The target is the DUF3299 domain-containing protein of Luteolibacter pohnpeiensis.

Target sequence: MKMMKITYIMGCLPLLLSNVSAKANDGSVKIVTFKLLGLGSHPDGRPPIYPRSINELAGKKVKITGFVSPYDDPNHMIKLMLTEGAVGCFFCNPPEENGVVLVRFPKNAKPLKWDSDTLTIEGVFHLMGSDKNDDESNGFMYIIDDARVVK

Starting binder sequence: PSSEAFNKLVEIIDALKEKLKEEFKELLEAGKATSSERMAYIAAISGMNFMKSQVLPQMSDEELEKMLEEVKDLDPEELQDYFLDYLEKVLNQ

Folding the sequences together gives this model.
Amino acid sequence: MKMMKITYIMGCLPLLLSNVSAKANDGSVKIVTFKLLGLGSHPDGRPPIYPRSINELAGKKVKITGFVSPYDDPNHMIKLMLTEGAVGCFFCNPPEENGVVLVRFPKNAKPLKWDSDTLTIEGVFHLMGSDKNDDESNGFMYIIDDARVVK
Amino acid sequence: PSSEAFNKLVEIIDALKEKLKEEFKELLEAGKATSSERMAYIAAISGMNFMKSQVLPQMSDEELEKMLEEVKDLDPEELQDYFLDYLEKVLNQ
Repeated sequence: MKMMKITYIMGCLPLLLSNVSAKANDGSVKIVTFKLLGLGSHPDGRPPIYPRSINELAGKKVKITGFVSPYDDPNHMIKLMLTEGAVGCFFCNPPEENGVVLVRFPKNAKPLKWDSDTLTIEGVFHLMGSDKNDDESNGFMYIIDDARVVK
Repeated sequence: PSSEAFNKLVEIIDALKEKLKEEFKELLEAGKATSSERMAYIAAISGMNFMKSQVLPQMSDEELEKMLEEVKDLDPEELQDYFLDYLEKVLNQ
């Protein structure tokens, strides 16, 4: 005589509702100032030296306000520079290296017109050398990518 | 305007930018790029972009022809100085 298997369904009802796949979002935006960035240094012939307070920002979303200097076309900026104070002629008298942030908007972003002295920028923070195939990444101590203008 | 002088000045500026880029890459590879040299490079590249996009397009054909005559025999260092001095004059009024 073969034993018969009896299958029963026990009522463990999964409740519900929630399909939330929660990522641990670093949803906080770090406020960055030129005073903080001024703590970075770049000794001649050596890599930049960043304090921990700057290194911890690498790859994170940040927000900064600064004075605008055009890097590409001022009527169609995809790239711009931010500085702590107004710069009359960036091309003639640039500020110190640790006082400049390159801002790069996404490729599909609507280009900006240079019409303000200051902007507040939110985006992904990078330090010099974060992309070896990117000449600008090797030329600037501070870069904000995937940038947008915020209020 | 699209004049012969405009196109030649754009070619001169583009050649200058490539020369500056090559020189800066050599400094980087040698581990000799100072903070001052990085800022000078950034200022020069952004200044040349401004020359092409905002300054040259607003010049008359006569002004472009005069500028071309003034720059045609300059070496890269002299070209850089010429254009950056021109930008300072234009921007500071």

All structures and effects on binding described here are computed, and none has been tested by experiment.

## Step 1: K21Q/S35P

The predicted effect of K21Q/S35P on the starting binder is negative. In helix 2, S35 hydrogen-bonds to target E97, whereas proline, which has no hydroxyl, rests against target D44. Position 21, in helix 1, makes no lasting contact as either residue. The lost hydrogen bond is a plausible cause, although the two substitutions are not tested separately.

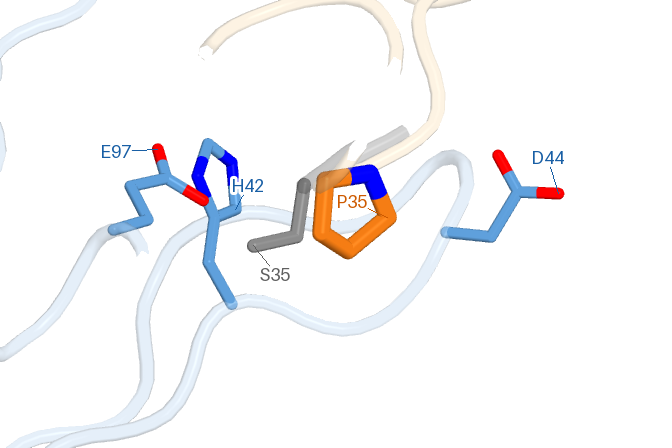
S35P beside target H42, D44 and E97, with the old side chain in gray, the new one in orange and target residues in blue. Throughout, dashed lines are the polar contacts of just the one model drawn; the discussion ignores those that don't recur across predictions.

## Step 2: A43I

A43I is expected to reduce affinity. Alanine and isoleucine both touch target F90, F91 and P94 from helix 2, but in the variant, binder M39, one turn away, loses target F90, P94 and E96. The branched side chain probably crowds this hydrophobic patch, at a cost that new contacts elsewhere do not repay.

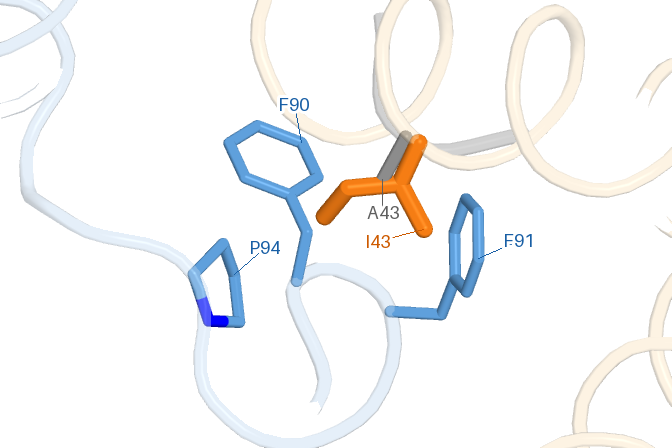
A43I with target F90, F91 and P94.

## Step 3: L28E

With L28E, predicted affinity increases, and the variant becomes the parent, the design on which further substitutions are made. The leucine in helix 1 has no stable partner on the target, while glutamate grazes target N138. Elsewhere, binder F50 gains target W114, binder L91 gains target C89, and binder M39 loses target F90. A polar side chain may suit this edge of the interface, but so light a contact explains little.

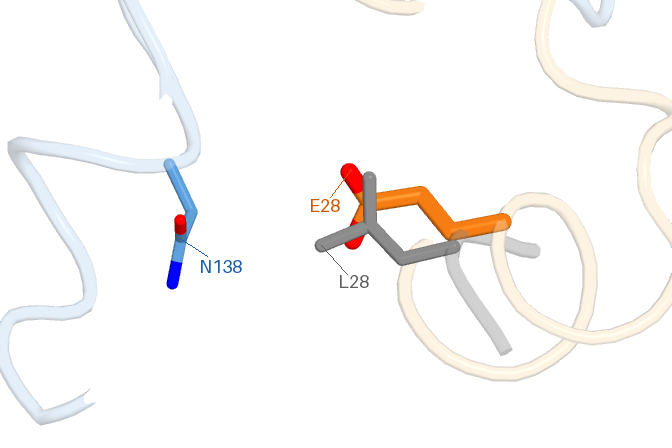
L28E with target N138.

## Step 4: E28K

The E28K variant is a poorer predicted binder than its parent. Lysine gives up the glancing contact with target N138, and the backbone hydrogen bond from binder S35 to target D44 disappears. The charge reversal may matter, though no salt bridge at position 28 accounts for it. E28 stays.

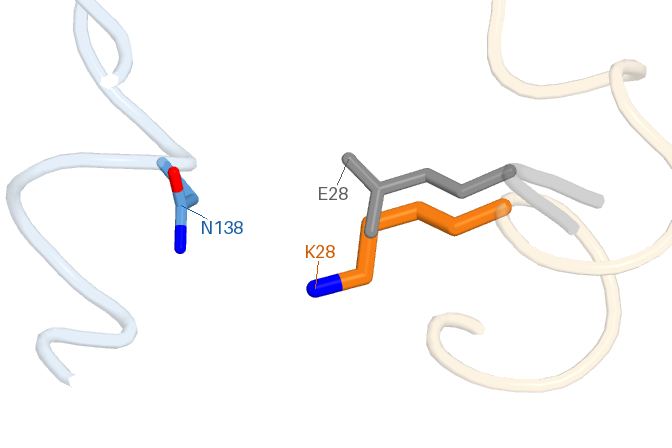
E28K with target N138.

## Step 5: R38W

Predicted affinity decreases sharply with R38W. In the parent, this helix 2 arginine forms a salt bridge with target E97, lies against target M128 and hydrogen-bonds to the backbone of target N138. The variant cannot be placed reliably on the target, so its contacts are unknown. A rigid, neutral indole presumably cannot replace the charge and flexible reach of arginine.

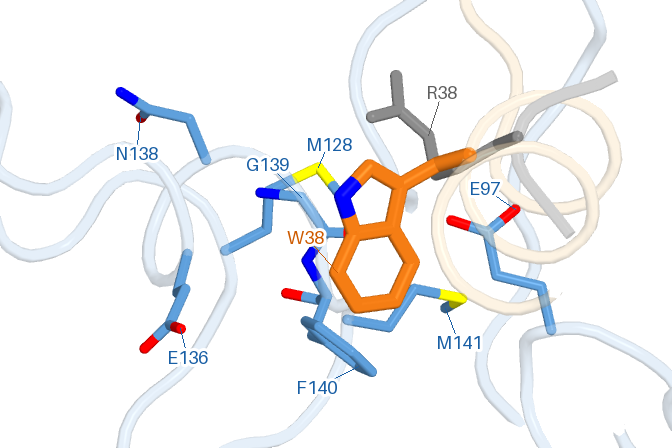
R38W laid onto the parent's pose, near target E97, M128, N138 and F140.

## Step 6: G47R

G47R has a strongly negative predicted effect. The glycine, in helix 2, only brushes target F91, and the arginine variant yields no trustworthy binding arrangement. Glycine's value probably lies in the room it leaves for the aromatic ring, room that a long, charged side chain would take away.

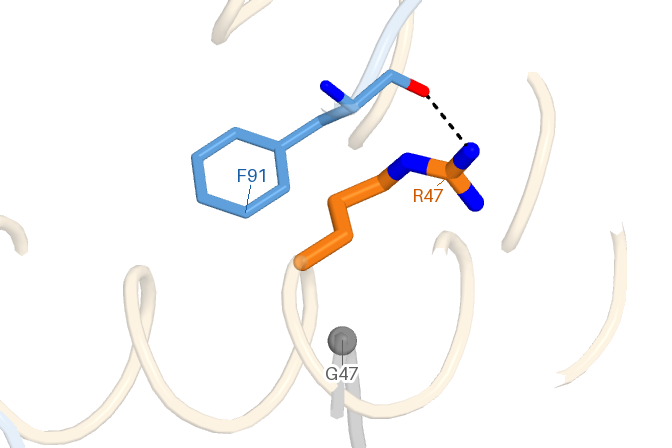
G47R with target F91.

## Step 7: T34V/A43R

The T34V/A43R variant is far inferior by the score. Loop position 34 touches target D44 as either residue. R43 hydrogen-bonds to the backbone of target F91 but abandons alanine's contact with target F90, while binder M39 loses target P94 and V100. A bulky charge in a hydrophobic patch is the likelier culprit, in keeping with step 2, although T34V may contribute.

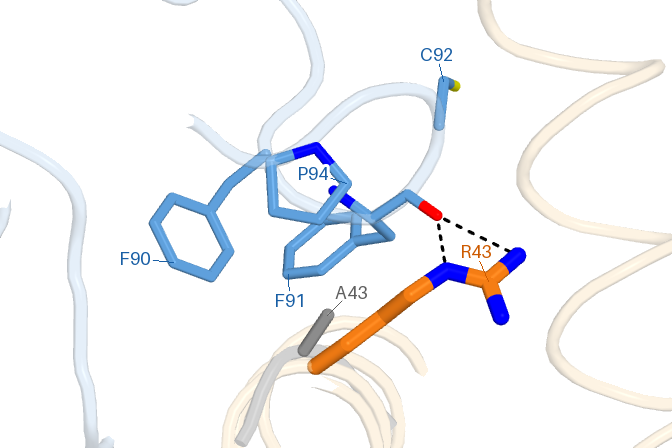
A43R with target F90, F91, C92 and P94.

## Step 8: S35N

With S35N, predicted affinity decreases. Asparagine keeps the backbone hydrogen bond to target D44 but loses serine's bond to target E97, and binder R38 loses its bond to the backbone of target N138. Both replacements tried for S35 forfeit the E97 bond, which suggests that the site needs the geometry of a short hydroxyl and that polarity alone is not enough.

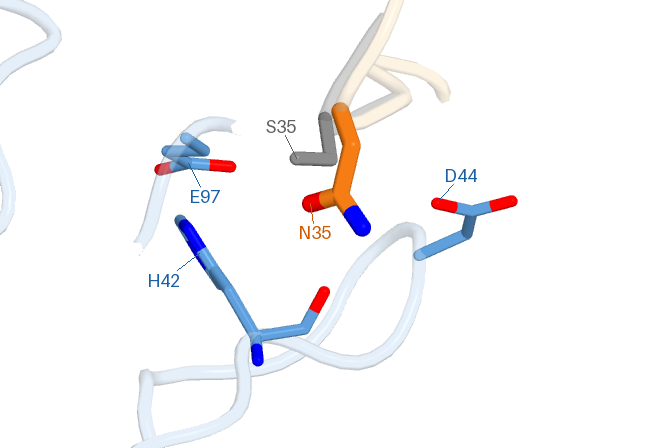
S35N with target H42, D44 and E97.

## Step 9: N49M/L87F

N49M/L87F leaves predicted affinity essentially unchanged, and the parent is retained. In helix 2, M49 trades a hydrogen bond to the backbone of target Y71 for packing against target D72 and D73. In helix 4, F87 keeps target F91 and adds target C89. Among other shifts, binder K25 gains a salt bridge to target D135, and binder R38 loses its bond to target N138. Gains and losses may simply cancel.

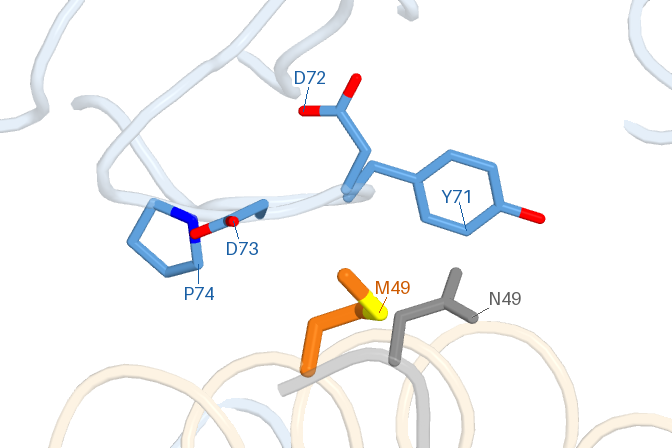
N49M with target Y71, D72, D73 and P74.

## Step 10: Q54L

Q54L is expected to enhance affinity and is carried forward. The glutamine in helix 2 hydrogen-bonds to target N75, whereas leucine settles against target P74. A proline ring offers a nonpolar surface, and covering it may be worth more than a hydrogen bond for which water competes.

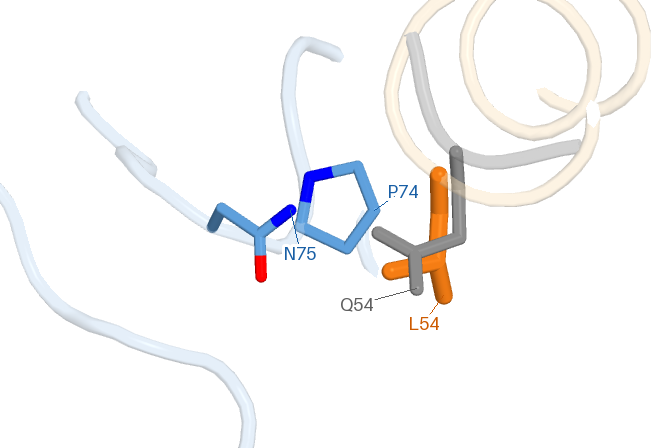
Q54L with target P74 and N75.

## Step 11: A44S

The predicted effect of A44S is neutral, and the substitution is not kept. Although binder position 44 lies in helix 2, neither alanine nor serine engages the target consistently, which probably explains the tolerance. Binder M39 loses target V100 at no apparent cost.

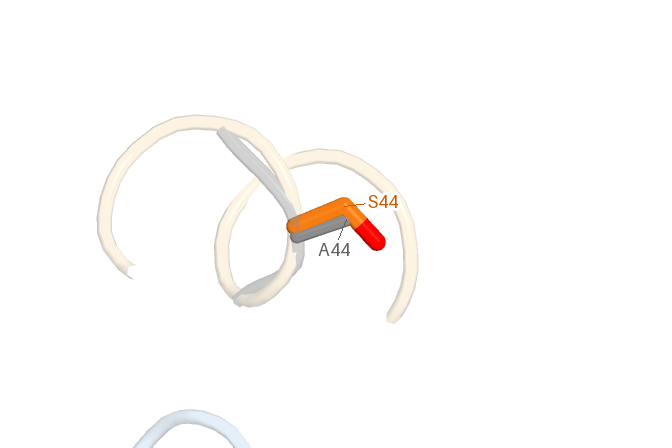
A44S, with no target residue near enough to be drawn.

## Step 12: S53N/L91V

The S53N/L91V variant is a better predicted binder and becomes the parent. In helix 2, N53 preserves serine's contact with target D73 and adds a hydrogen bond to the backbone of target D72. In helix 4, the shorter V91 keeps target C89 but no longer reaches target F91. The new bond, made possible perhaps by the longer amide side chain, is an attractive explanation, but neither substitution is tested alone.

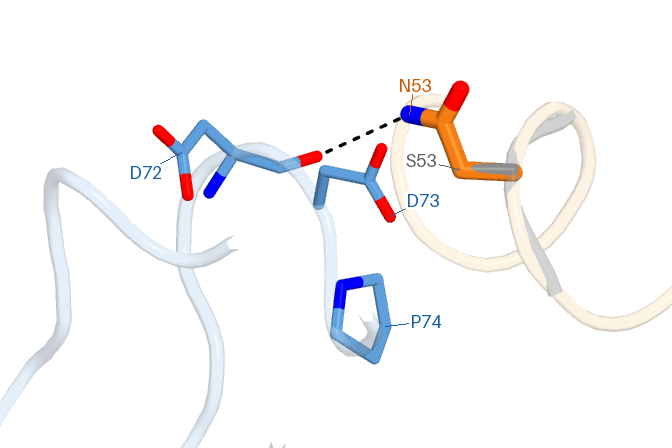
S53N with target D72, D73 and P74.

## Step 13: V91M

V91M makes no appreciable difference to predicted affinity, so valine remains. Both side chains lie against target C89, and methionine's extra length finds no further partner. This binder position appears to accept nonpolar residues of different sizes.

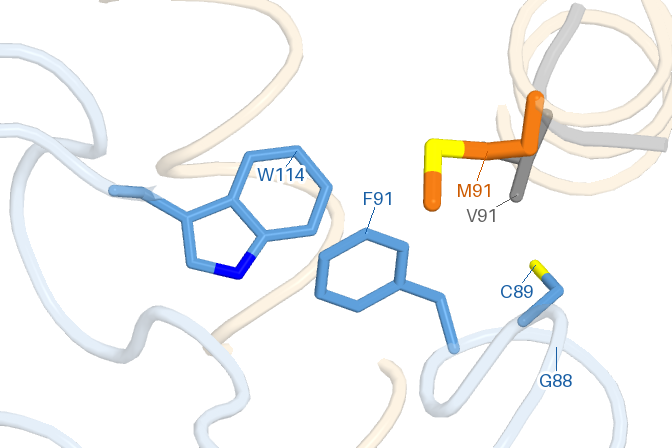
V91M with target G88, C89, F91 and W114.

## Step 14: A43S/L84F

A43S/L84F is inferior to the parent by the score. Of alanine's partners on the target, serine keeps F91 and loses F90 and P94. In helix 4, F84 makes fuller contact with target F91 than leucine does. Binder R38 also gains a hydrogen bond to target H42, and binder M39 exchanges target E96 for F90. A hydroxyl may be ill suited to the nonpolar surroundings of position 43, but its effect cannot be separated from that of L84F.

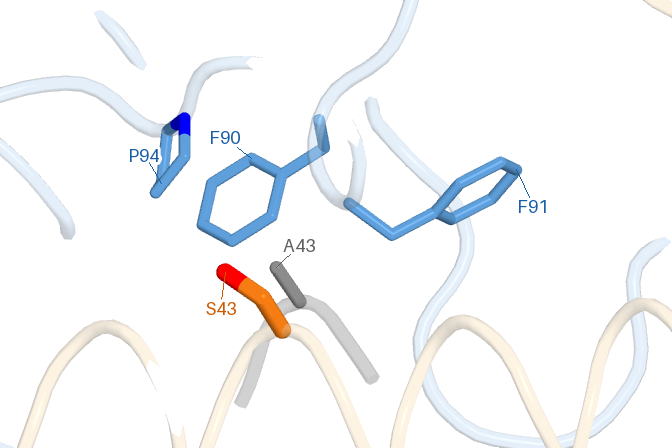
A43S with target F90, F91 and P94.

## Step 15: L87R

L87R is expected to reduce affinity greatly. Arginine touches target F91, as leucine does, but the packing of helix 2 changes: binder A43, S46 and F50 lose target P94, F91 and P70, respectively. New contacts by binder K21 and M39 do not compensate. A charge beside the target's phenyl ring probably unsettles the hydrophobic cluster around it, whereas the nonpolar F87 is tolerated in the pair of step 9.

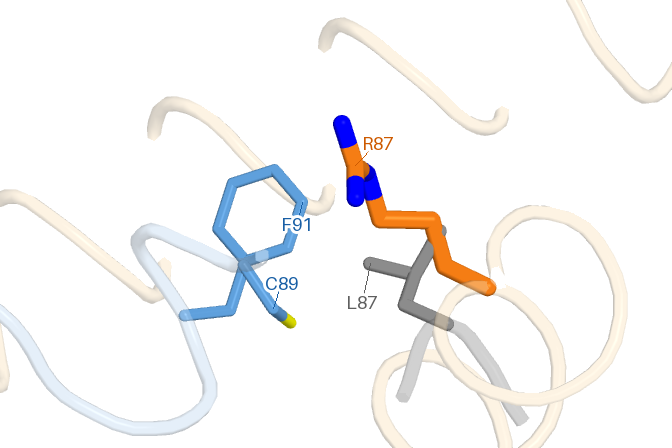
L87R with target C89 and F91.

## Step 16: R38Q

R38Q gives a far poorer predicted binder. Glutamine still touches target E97 and hydrogen-bonds to the backbone of target G139, but the salt bridge is gone, along with the contacts to target H42, M128 and N138. Binder S35 also loses its bond to target D44, and a new salt bridge between binder K17 and target E136 does not rescue the design. Together with R38W, this suggests that position 38 needs both positive charge and reach.

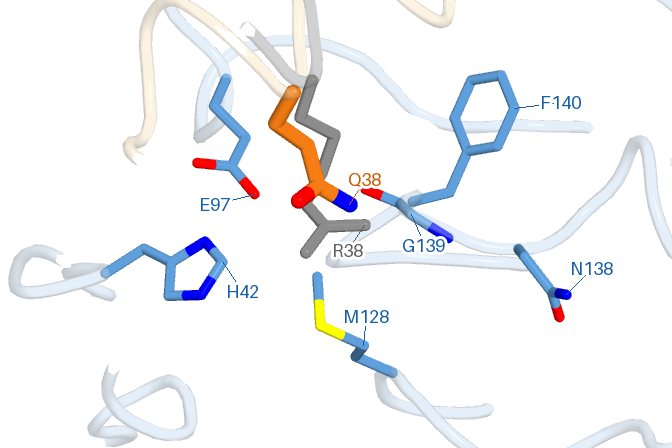
R38Q with target H42, E97, M128, N138 and G139.

## The final design

The best design is that of step 12, which carries L28E/S53N/Q54L/L91V and is a far better predicted binder than the starting sequence.

Final binder sequence: PSSEAFNKLVEIIDALKEKLKEEFKELEEAGKATSSERMAYIAAISGMNFMKNLVLPQMSDEELEKMLEEVKDLDPEELQDYFLDYLEKVVNQ

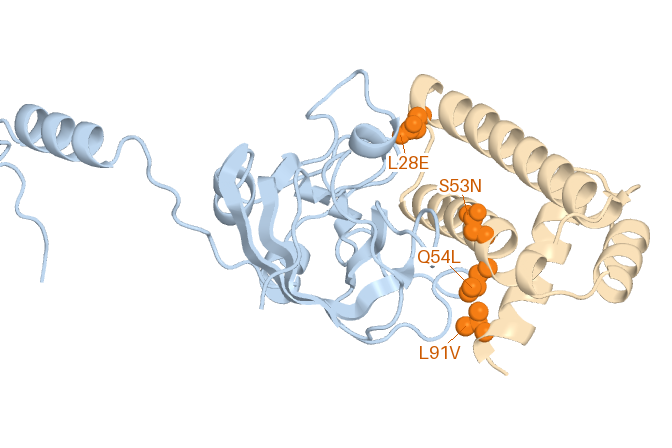
The final complex, with the target in pale blue, the binder in pale orange and the side chains that differ from the start as orange spheres.

## What the target wants from a binder

The predictions favor a binder whose helix 2 lays a nonpolar center between two sets of polar contacts. At one end, they favor arginine at position 38 and serine at 35, both engaging target E97. At the other, binder N49 and N53 hydrogen-bond to the backbone of target Y71 and D72, although N49 appears replaceable.

In the center, binder M39, I42, A43, S46 and F50 cover a surface built around target F90, F91 and P94, and L87 joins them from helix 4. The models prefer alanine at binder position 43, glycine at 47 and a hydrophobic side chain at 87. At the edges, they favor leucine at 54 against target P74 and glutamate at 28, while binder positions 44 and 91 tolerate modest changes.

The predictions argue most strongly against replacing binder R38 and against placing a large, charged side chain near target F91, from binder position 43, 47 or 87. Extra contacts at the periphery are not expected to make up for either change.